The starting design was a 118-residue nanobody, modelled against the S4 domain-containing protein YaaA from Fusobacterium. All structures and outcomes described here come from computational prediction and may not reflect real binding.

Target sequence: MKEIEKIKISTDFIKLDQFLKWVAVCDSGSEAKDIIISNKVKVNDEIEIRRGRKLYPEYKIEVFNRIFIIE

Starting nanobody: QVQLQESGGGLVQPGGSLRLSCAASGSTSSIYSMGWYRQVPGKERELVATITRAGNANFADSARGRFTISRGNAKNTVYLQMNNLKPEDTAVYYCWSYSRSSSYGPTWGQGTQVTVSS

Predicted complex (target, then binder):
Amino acid sequence: MKEIEKIKISTDFIKLDQFLKWVAVCDSGSEAKDIIISNKVKVNDEIEIRRGRKLYPEYKIEVFNRIFIIE
Amino acid sequence: QVQLQESGGGLVQPGGSLRLSCAASGSTSSIYSMGWYRQVPGKERELVATITRAGNANFADSARGRFTISRGNAKNTVYLQMNNLKPEDTAVYYCWSYSRSSSYGPTWGQGTQVTVSS
């Protein structure tokens, strides 16, 4: 049912809090942190609570009703 | 649900400018963020620019410094001003919107073609 959004990055990785701002899930790094520490985010099917988690190509991120794959 | 209508695409020479518009209708009060993807045929689509309800804008590195994004909040319209266009900006540009209350994820527009050719 949910469409997978493929997100191209121009760097080797993007940090999780930066990613959530980039895809406009939230307005700020502080909001990104609150979402992340509240167990609302999965990275590669596991709950992630570290806002600085590095996201590399082929990683999957799920938050609210959105699913992303890094490219 | 939300419906999106893009406009403003076309043919332009390198160094030129275009302004894309995307008008949202329907359940627009629930829209949290809007933005633009682009896709070259046969390639994966690329997120170009986003703007949140609070007005915070973010850009792909390929667009930073050349593109601006804004929204007309009263009409739930988002604009992409594209300046200093390059051939590599040639793509179909899709508007999207995201509502946290939606069970379906983002809504996509039908796309508008931008062609940068000398």

Residues are numbered sequentially along each chain, not by an antibody scheme. The nanobody's CDR1 and CDR2 lay against the target's Lys21 to Asp27, a stretch running from a helix into a loop, and made several hydrogen bonds to its backbone. CDR3 reached the target's Glu31, Asn65 and Arg66. The framework also took part: Leu47 rested on the target's Ile7, Trp22 and Val23, Tyr37 hydrogen-bonded to its Glu5, and Arg45 paired with its Glu3.

Each trial made substitutions in the baseline, the best nanobody up to that point.

## Trial 1: position 33

Ser33 to Phe, in CDR1, scored far below the baseline. The serine had sat against the target's Ala24 and hydrogen-bonded to its backbone. With phenylalanine, the complex could not be modelled confidently. A bulky ring probably had no room so near the target's main chain, and it could not replace the bond.

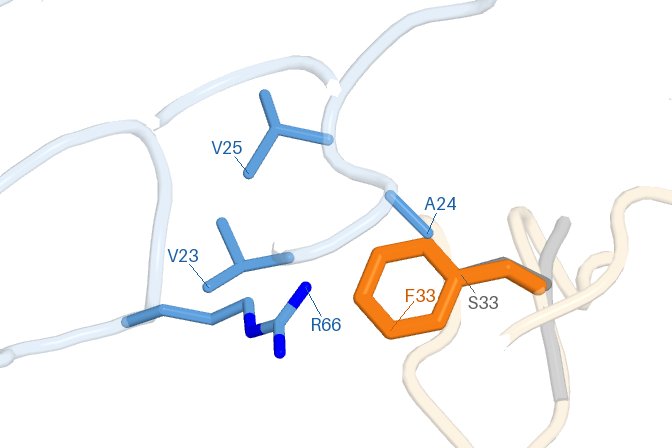
Ser33 to Phe overlaid on the earlier pose near Val23, Ala24, Val25 and Arg66, with the old side chain gray, the new one orange and target residues blue. Only one of the repeated predictions is pictured each time, with dashes for its possible hydrogen bonds; the text follows the consensus of the predictions, so the two can differ.

## Trial 2: positions 98 and 104

Tyr98 to Ile with Tyr104 to Arg, both in CDR3, was predicted to weaken binding greatly. Tyr98 had leaned on the target's Arg66, while Tyr104 only grazed its Lys2. No reliable pose emerged. Losing a flat ring beside the arginine is a plausible cause, though the added positive charge may also have mattered.

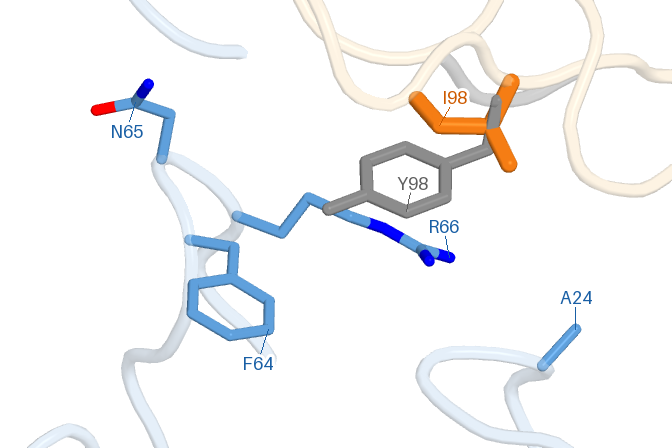
Tyr98 to Ile, with the target's Ala24, Phe64, Asn65 and Arg66.

## Trial 3: position 103

Ser103 to Thr, in CDR3, scored about level with the baseline and was not kept. Both side chains merely brushed the target's Lys2 and Asn65, so the extra methyl group apparently had little to act on.

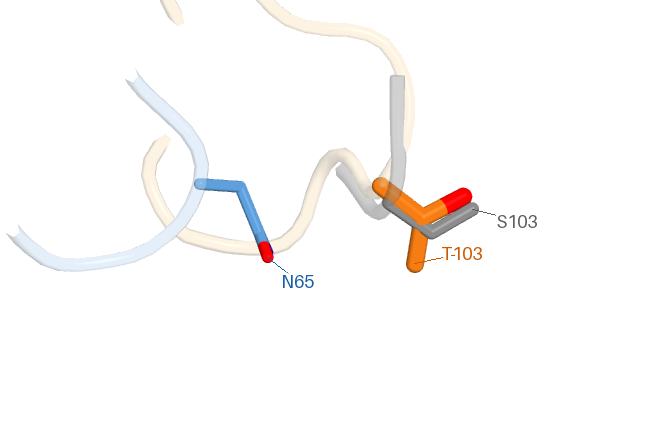
Ser103 to Thr beside the target's Asn65.

## Trial 4: positions 54 and 59

With Ala54 to Asn and Phe59 to Tyr in CDR2, the nanobody was predicted to bind more tightly. Alanine had hardly reached the target's Asp27, whereas asparagine lay against it and formed a hydrogen bond, its amide being a natural donor for a carboxylate. Position 59 stayed in faint contact with the target's Trp22. The new bond is the more visible explanation, but neither substitution was tested alone. Both entered the baseline.

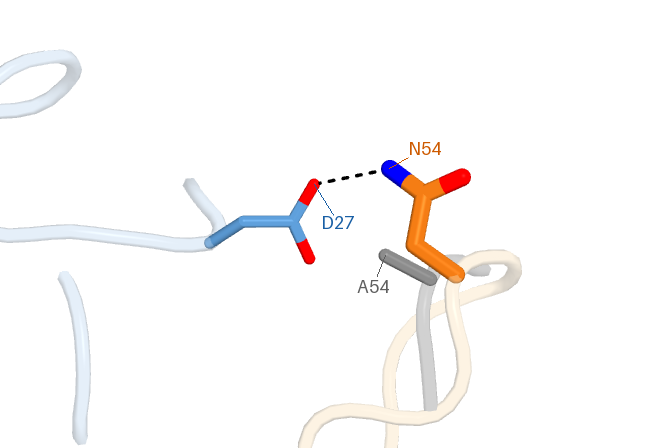
Ala54 to Asn beside the target's Asp27.

## Trial 5: position 59

Tyr59 to Gln left predicted binding essentially unchanged, and tyrosine stayed. Either residue only skimmed the target's Trp22, suggesting that the ring contributed little directly in this design.

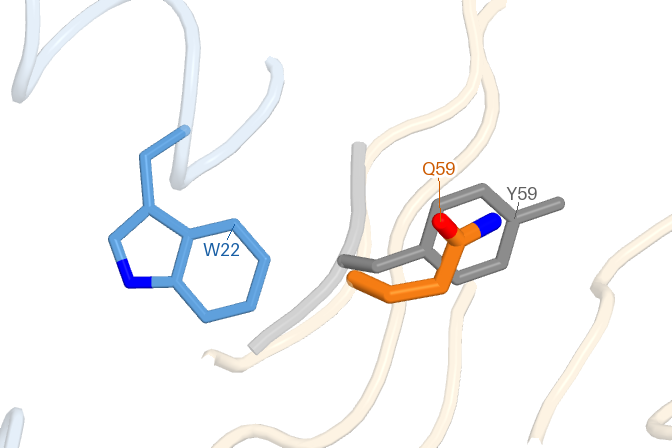
Tyr59 to Gln beside the target's Trp22.

## Trial 6: positions 50 and 56

Thr50 to Trp and Asn56 to Lys, in CDR2, together scored far below the baseline. Thr50 had hydrogen-bonded to the backbone of the target's Trp22 and fitted against Val23 and Ala24, while Asn56 had bonded to the target's Asp27. The variant had no dependable pose. Lysine could in principle pair with the aspartate, but tryptophan was probably too large for the space threonine had filled.

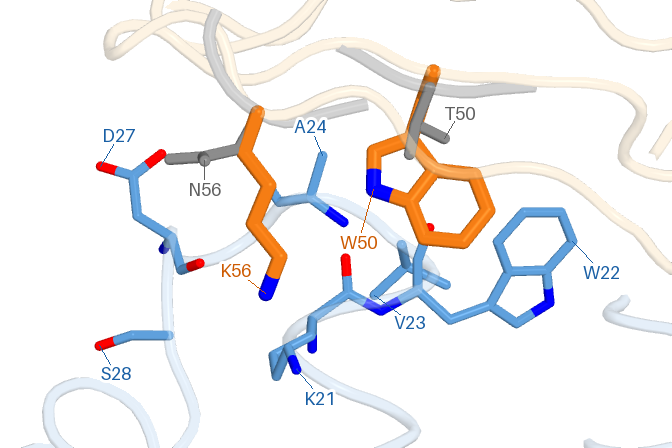
Thr50 to Trp and Asn56 to Lys overlaid on the earlier pose, along the target's Lys21 to Ala24, Asp27 and Ser28.

## Trial 7: position 50

Thr50 to Ile, on its own, was predicted to weaken binding sharply. Again the nanobody could not be placed with confidence. Isoleucine is branched like threonine, but is larger and has no hydroxyl. The site therefore seemed to need the bond to the target's Trp22 backbone, a small side chain, or both.

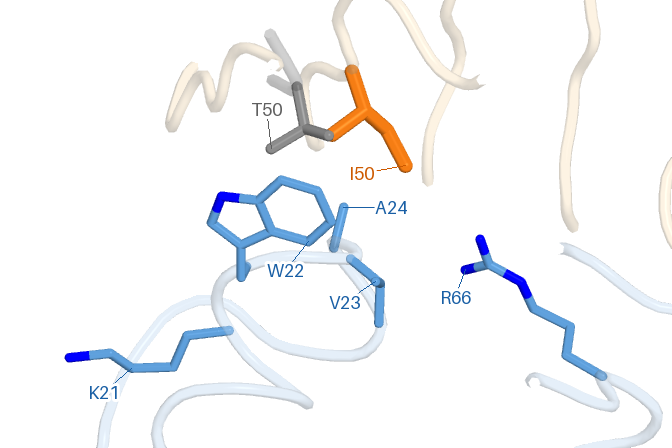
Thr50 to Ile, with the target's Lys21 to Ala24 and Arg66.

## Trial 8: position 100

Arg100 to Tyr, in CDR3, made little difference to predicted binding and was not retained. The salt bridge to the target's Glu31 disappeared, but tyrosine still hydrogen-bonded to the backbone of Val25 and lay against Phe64. The binder's Tyr98 also gained packing and a hydrogen bond with the target's Asn65. Either the salt bridge was worth little, as exposed ones often are, or these gains offset it.

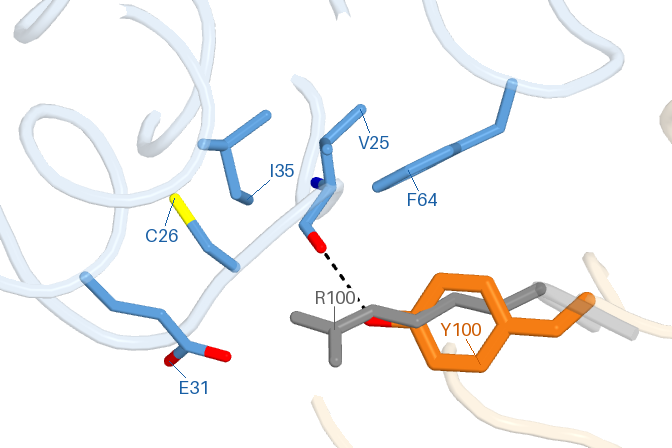
Arg100 to Tyr among the target's Val25, Cys26, Glu31, Ile35 and Phe64.

## Trial 9: positions 32 and 102

Tyr32 to Thr in CDR1, with Ser102 to Thr in CDR3, scored much like the baseline, which stood. Tyr32 had covered the target's Val25 and Cys26 and hydrogen-bonded to Asp27; the shorter threonine held no lasting contact. Position 102 kept its bond to the target's Asn65, made through the main chain. New bonds to Asn65 from the binder's Tyr98 and the Ser99 backbone may have compensated for the lost ring.

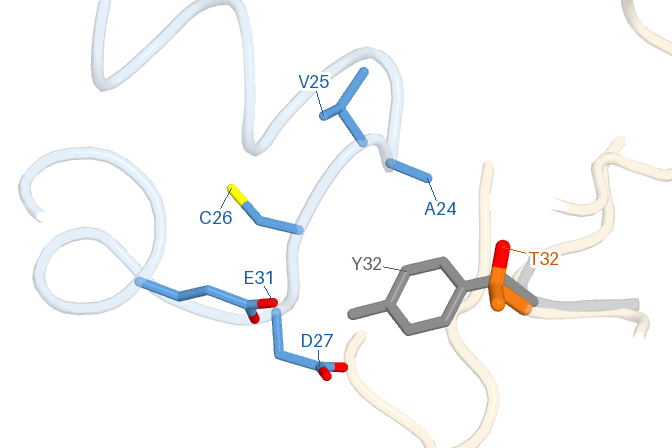
Tyr32 to Thr near the target's Ala24 to Asp27 and Glu31.

## Trial 10: positions 104 and 106

Tyr104 to Leu with Pro106 to Leu, both in CDR3, was predicted to strengthen binding. Position 104 had no stable contact before or after. In the baseline Pro106 rested on the target's Glu5, while leucine reached Arg66 as well, and the binder's Thr50 gained contact with the target's Trp22. Leucine may have suited the aliphatic stems of the two charged residues, though the gain belongs to the pair. Both were carried forward.

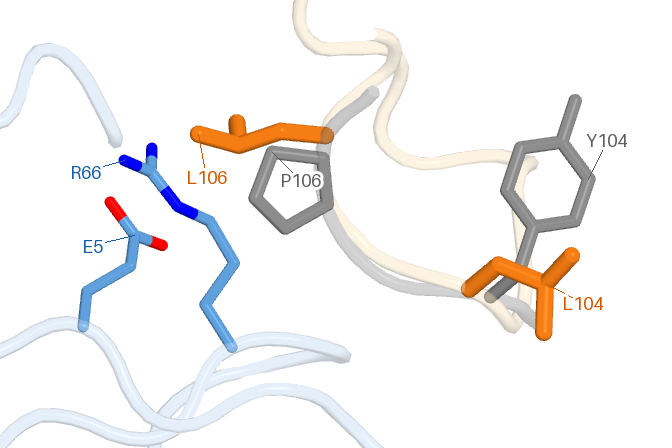
Pro106 to Leu and Tyr104 to Leu, with the target's Glu5 and Arg66.

## Trial 11: positions 33 and 103

A variant carrying Ser33 to Arg and Ser103 to Ala was predicted to bind much more weakly. It yielded no trustworthy pose. Ser103 had been marginal, whereas Ser33 had bonded to the target's Ala24 backbone. Given the earlier result with phenylalanine, crowding at position 33 is the likelier cause.

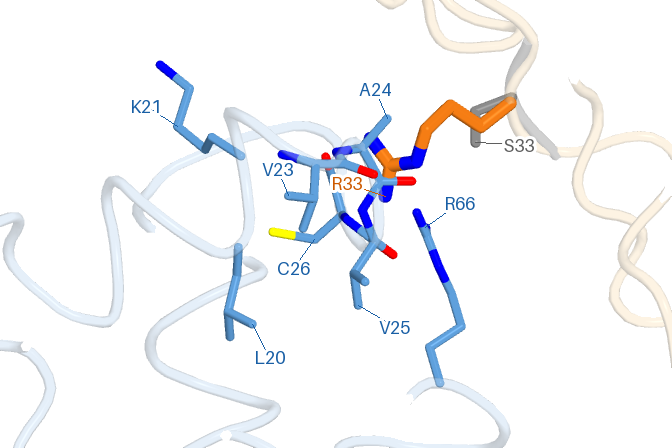
Ser33 to Arg overlaid on the earlier pose, near the target's Lys21, Val23 to Cys26 and Arg66.

## Trial 12: position 98

Tyr98 to Phe scored above the baseline and replaced it. Tyrosine had leaned only on the target's Arg66, while phenylalanine also met Val25 and Phe64. Removing the hydroxyl probably let the ring settle against these nonpolar residues without burying a polar group. The binder's Tyr32 and Ser33 gained packing on the target's Val25 and Ala24, respectively. In the framework, Glu44 no longer lay near the target's like-charged Glu71, although Trp108 lost a hydrogen bond to its Glu3.

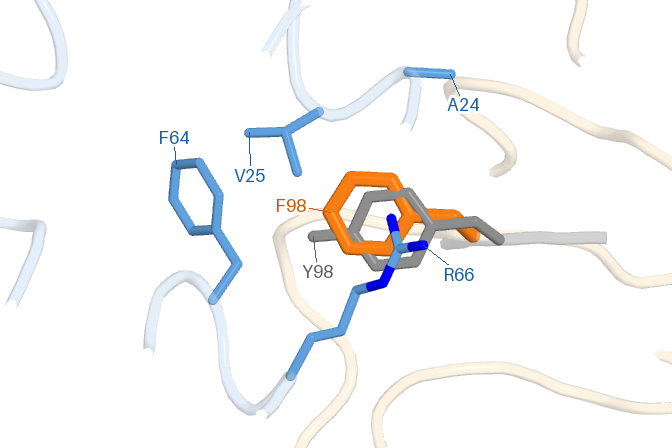
Tyr98 to Phe among the target's Ala24, Val25, Phe64 and Arg66.

## Trial 13: positions 52 and 59

Thr52 to Gly with Tyr59 to Phe, in CDR2, was predicted to weaken binding. Thr52 had touched the target's Ala24 and Asp27 and hydrogen-bonded to the latter; glycine scarcely reached Asp27. The backbones of the binder's Arg53 and Asn54 picked up bonds to that aspartate, but Ser102 lost its bond to the target's Asn65. Position 59 remained peripheral. The missing threonine side chain offers the simplest explanation, although it was not isolated.

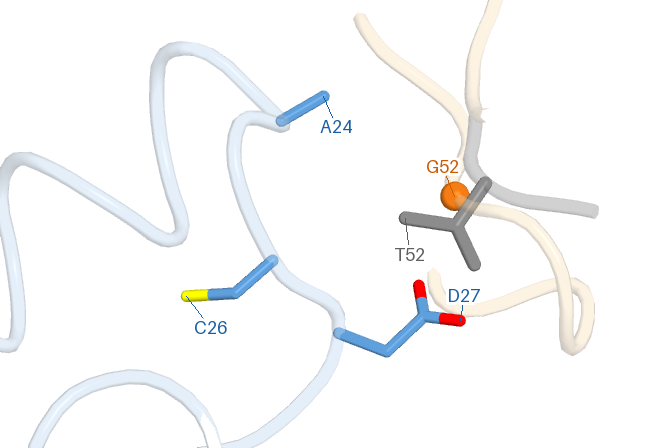
Thr52 to Gly near the target's Ala24, Cys26 and Asp27.

## Trial 14: position 59

Tyr59 to Gln, repeated on the newer baseline, scored below it. The slight contact with the target's Trp22 was unchanged. However, the binder's Asn56 and Asn58 lost hydrogen bonds to the target's Asp27 and Lys21 backbone, and Leu106 left Arg66, while Trp108 regained its bond to Glu3. The effect seems to have been indirect, and the contrast with trial 5 suggests that it depended on the surrounding sequence.

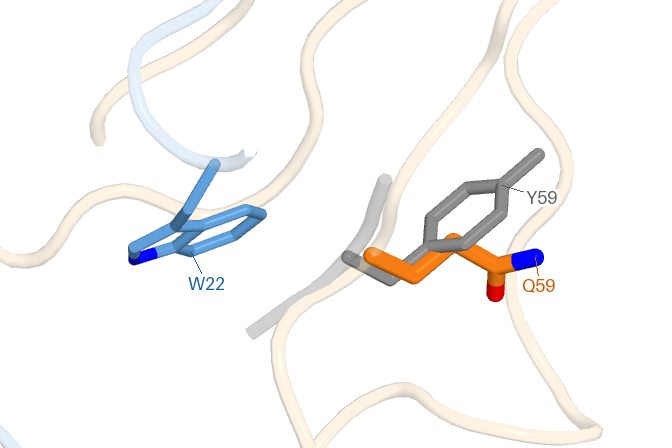
Tyr59 to Gln next to the target's Trp22.

## Trial 15: position 103

Ser103 to Phe neither strengthened nor weakened predicted binding appreciably, and was set aside. Even this large ring only grazed the target's Lys2 and Asn65, as expected at the rim of an interface. The binder's Trp108 recovered its bond to the target's Glu3, without evident benefit.

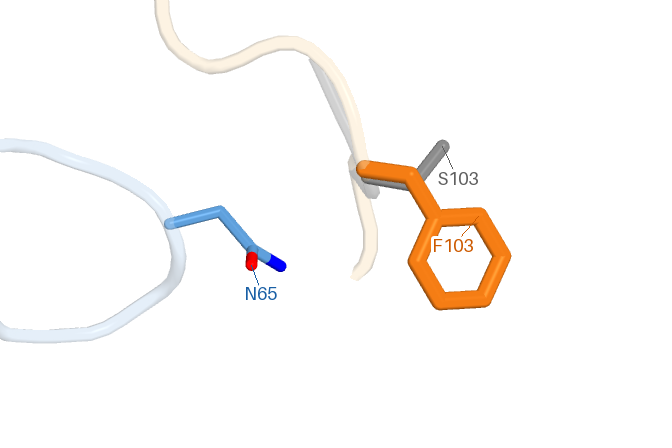
Ser103 to Phe beside the target's Asn65.

## Trial 16: positions 50 and 98

Thr50 to Lys combined with Phe98 to Leu scored far below the baseline. No convincing pose remained. Lysine brought length and charge to threonine's snug site along the target's Trp22 to Ala24, and leucine removed the ring that had spanned its Val25, Phe64 and Arg66. Either could have been responsible.

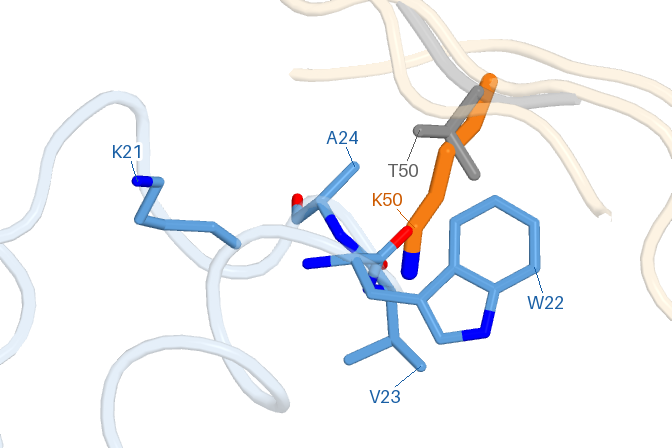
Thr50 to Lys overlaid on the earlier pose, near the target's Lys21 to Ala24.

## Trial 17: positions 103 and 106

With Ser103 to His and Leu106 to Tyr, the nanobody was predicted to bind far more weakly. Histidine just brushed the target's Asn65. Tyrosine kept leucine's contacts with the target's Glu5 and Arg66 and even added a hydrogen bond to Glu5. These contacts do not explain the drop, a reminder that an extra bond need not improve a design.

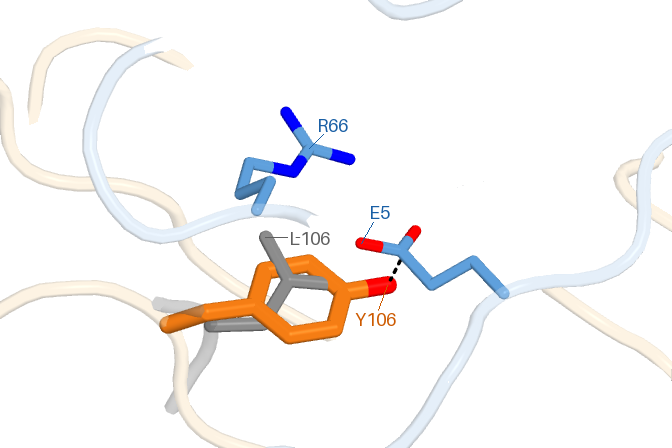
Leu106 to Tyr, with the target's Glu5 and Arg66.

## Trial 18: positions 50 and 98

Thr50 to Val with Phe98 to Trp scored below the baseline. Valine, about the size of threonine, lost the bond to the target's Trp22 backbone and the contact with Val23, keeping only Ala24. Tryptophan preserved phenylalanine's contacts and added packing and a hydrogen bond with the target's Asn65. The binder's Ser33 and Leu47 also lost packing on the target's Ala24 and Val23. The missing hydroxyl, the bulkier ring or both may have loosened the fit.

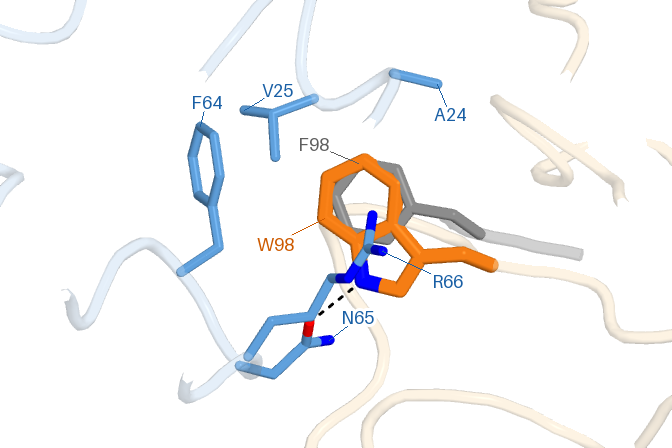
Phe98 to Trp among the target's Ala24, Val25 and Phe64 to Arg66.

## Trial 19: positions 56 and 103

Asn56 to Asp with Ser103 to Thr scored on a par with the baseline and was not adopted. Asparagine had hydrogen-bonded to the side chain and backbone of the target's Asp27. Aspartate gave up those bonds but formed a salt bridge with the target's Lys21, to which the binder's Asn58 also gained a bond. Position 103 stayed marginal. One set of polar contacts seems to have replaced another of similar worth.

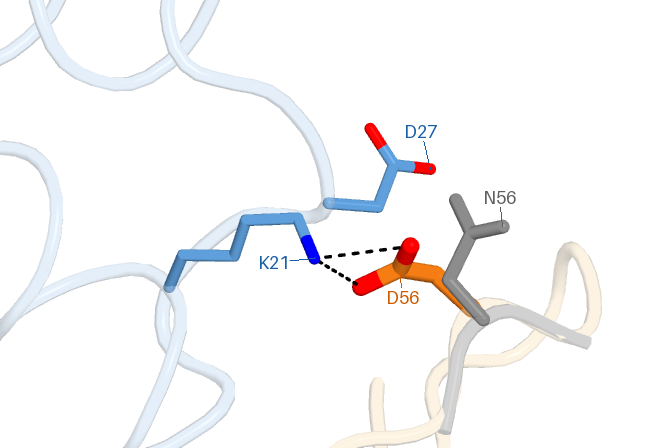
Asn56 to Asp, with the target's Lys21 and Asp27.

## The resulting design

The best design was that of trial 12, carrying Ala54 to Asn, Phe59 to Tyr, Tyr98 to Phe, Tyr104 to Leu and Pro106 to Leu. It scored far above the start, with a confidently predicted interface.

Final nanobody: QVQLQESGGGLVQPGGSLRLSCAASGSTSSIYSMGWYRQVPGKERELVATITRNGNANYADSARGRFTISRGNAKNTVYLQMNNLKPEDTAVYYCWSFSRSSSLGLTWGQGTQVTVSS

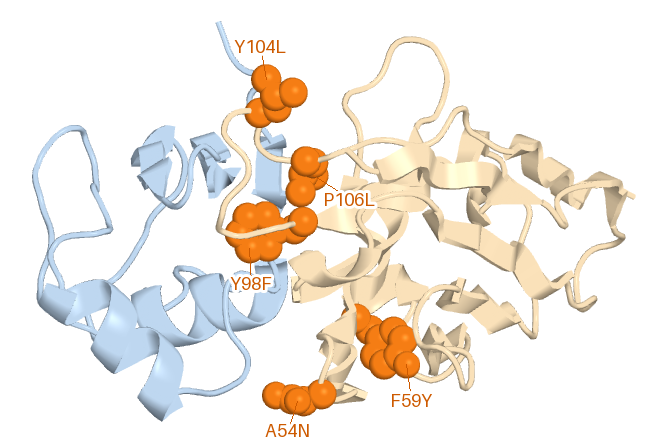
The final complex, with the target pale blue, the binder pale orange and side chains that differ from the start as orange spheres.

## What the target asks of a binder

The predictions favored small hydroxyl-bearing residues against the target's Trp22 to Ala24, where the binder's Ser33 and Thr50 bonded to the backbone. Around the target's Asp27 they favored compact hydrogen-bond donors: Thr52, Asn54 and Asn56, the last exchangeable for an aspartate paired with the target's Lys21.

The target's Val25, Phe64 and Arg66 were best served by phenylalanine at binder position 98, the only substitution that helped when made alone. Leucine at 106, against the target's Glu5 and Arg66, was favored in company with Leu104, and tyrosine was worth keeping at 59. The framework contacts of Tyr37, Arg45 and Leu47 persisted but were never tested. Positions 32, 100 and 102 tolerated the replacements tried, and 103 was largely indifferent to threonine or phenylalanine.

Above all, the predictions argued against larger side chains at 33 and 50. On evidence from paired substitutions, they also discouraged glycine at 52, aliphatic residues at 98 and tyrosine at 106.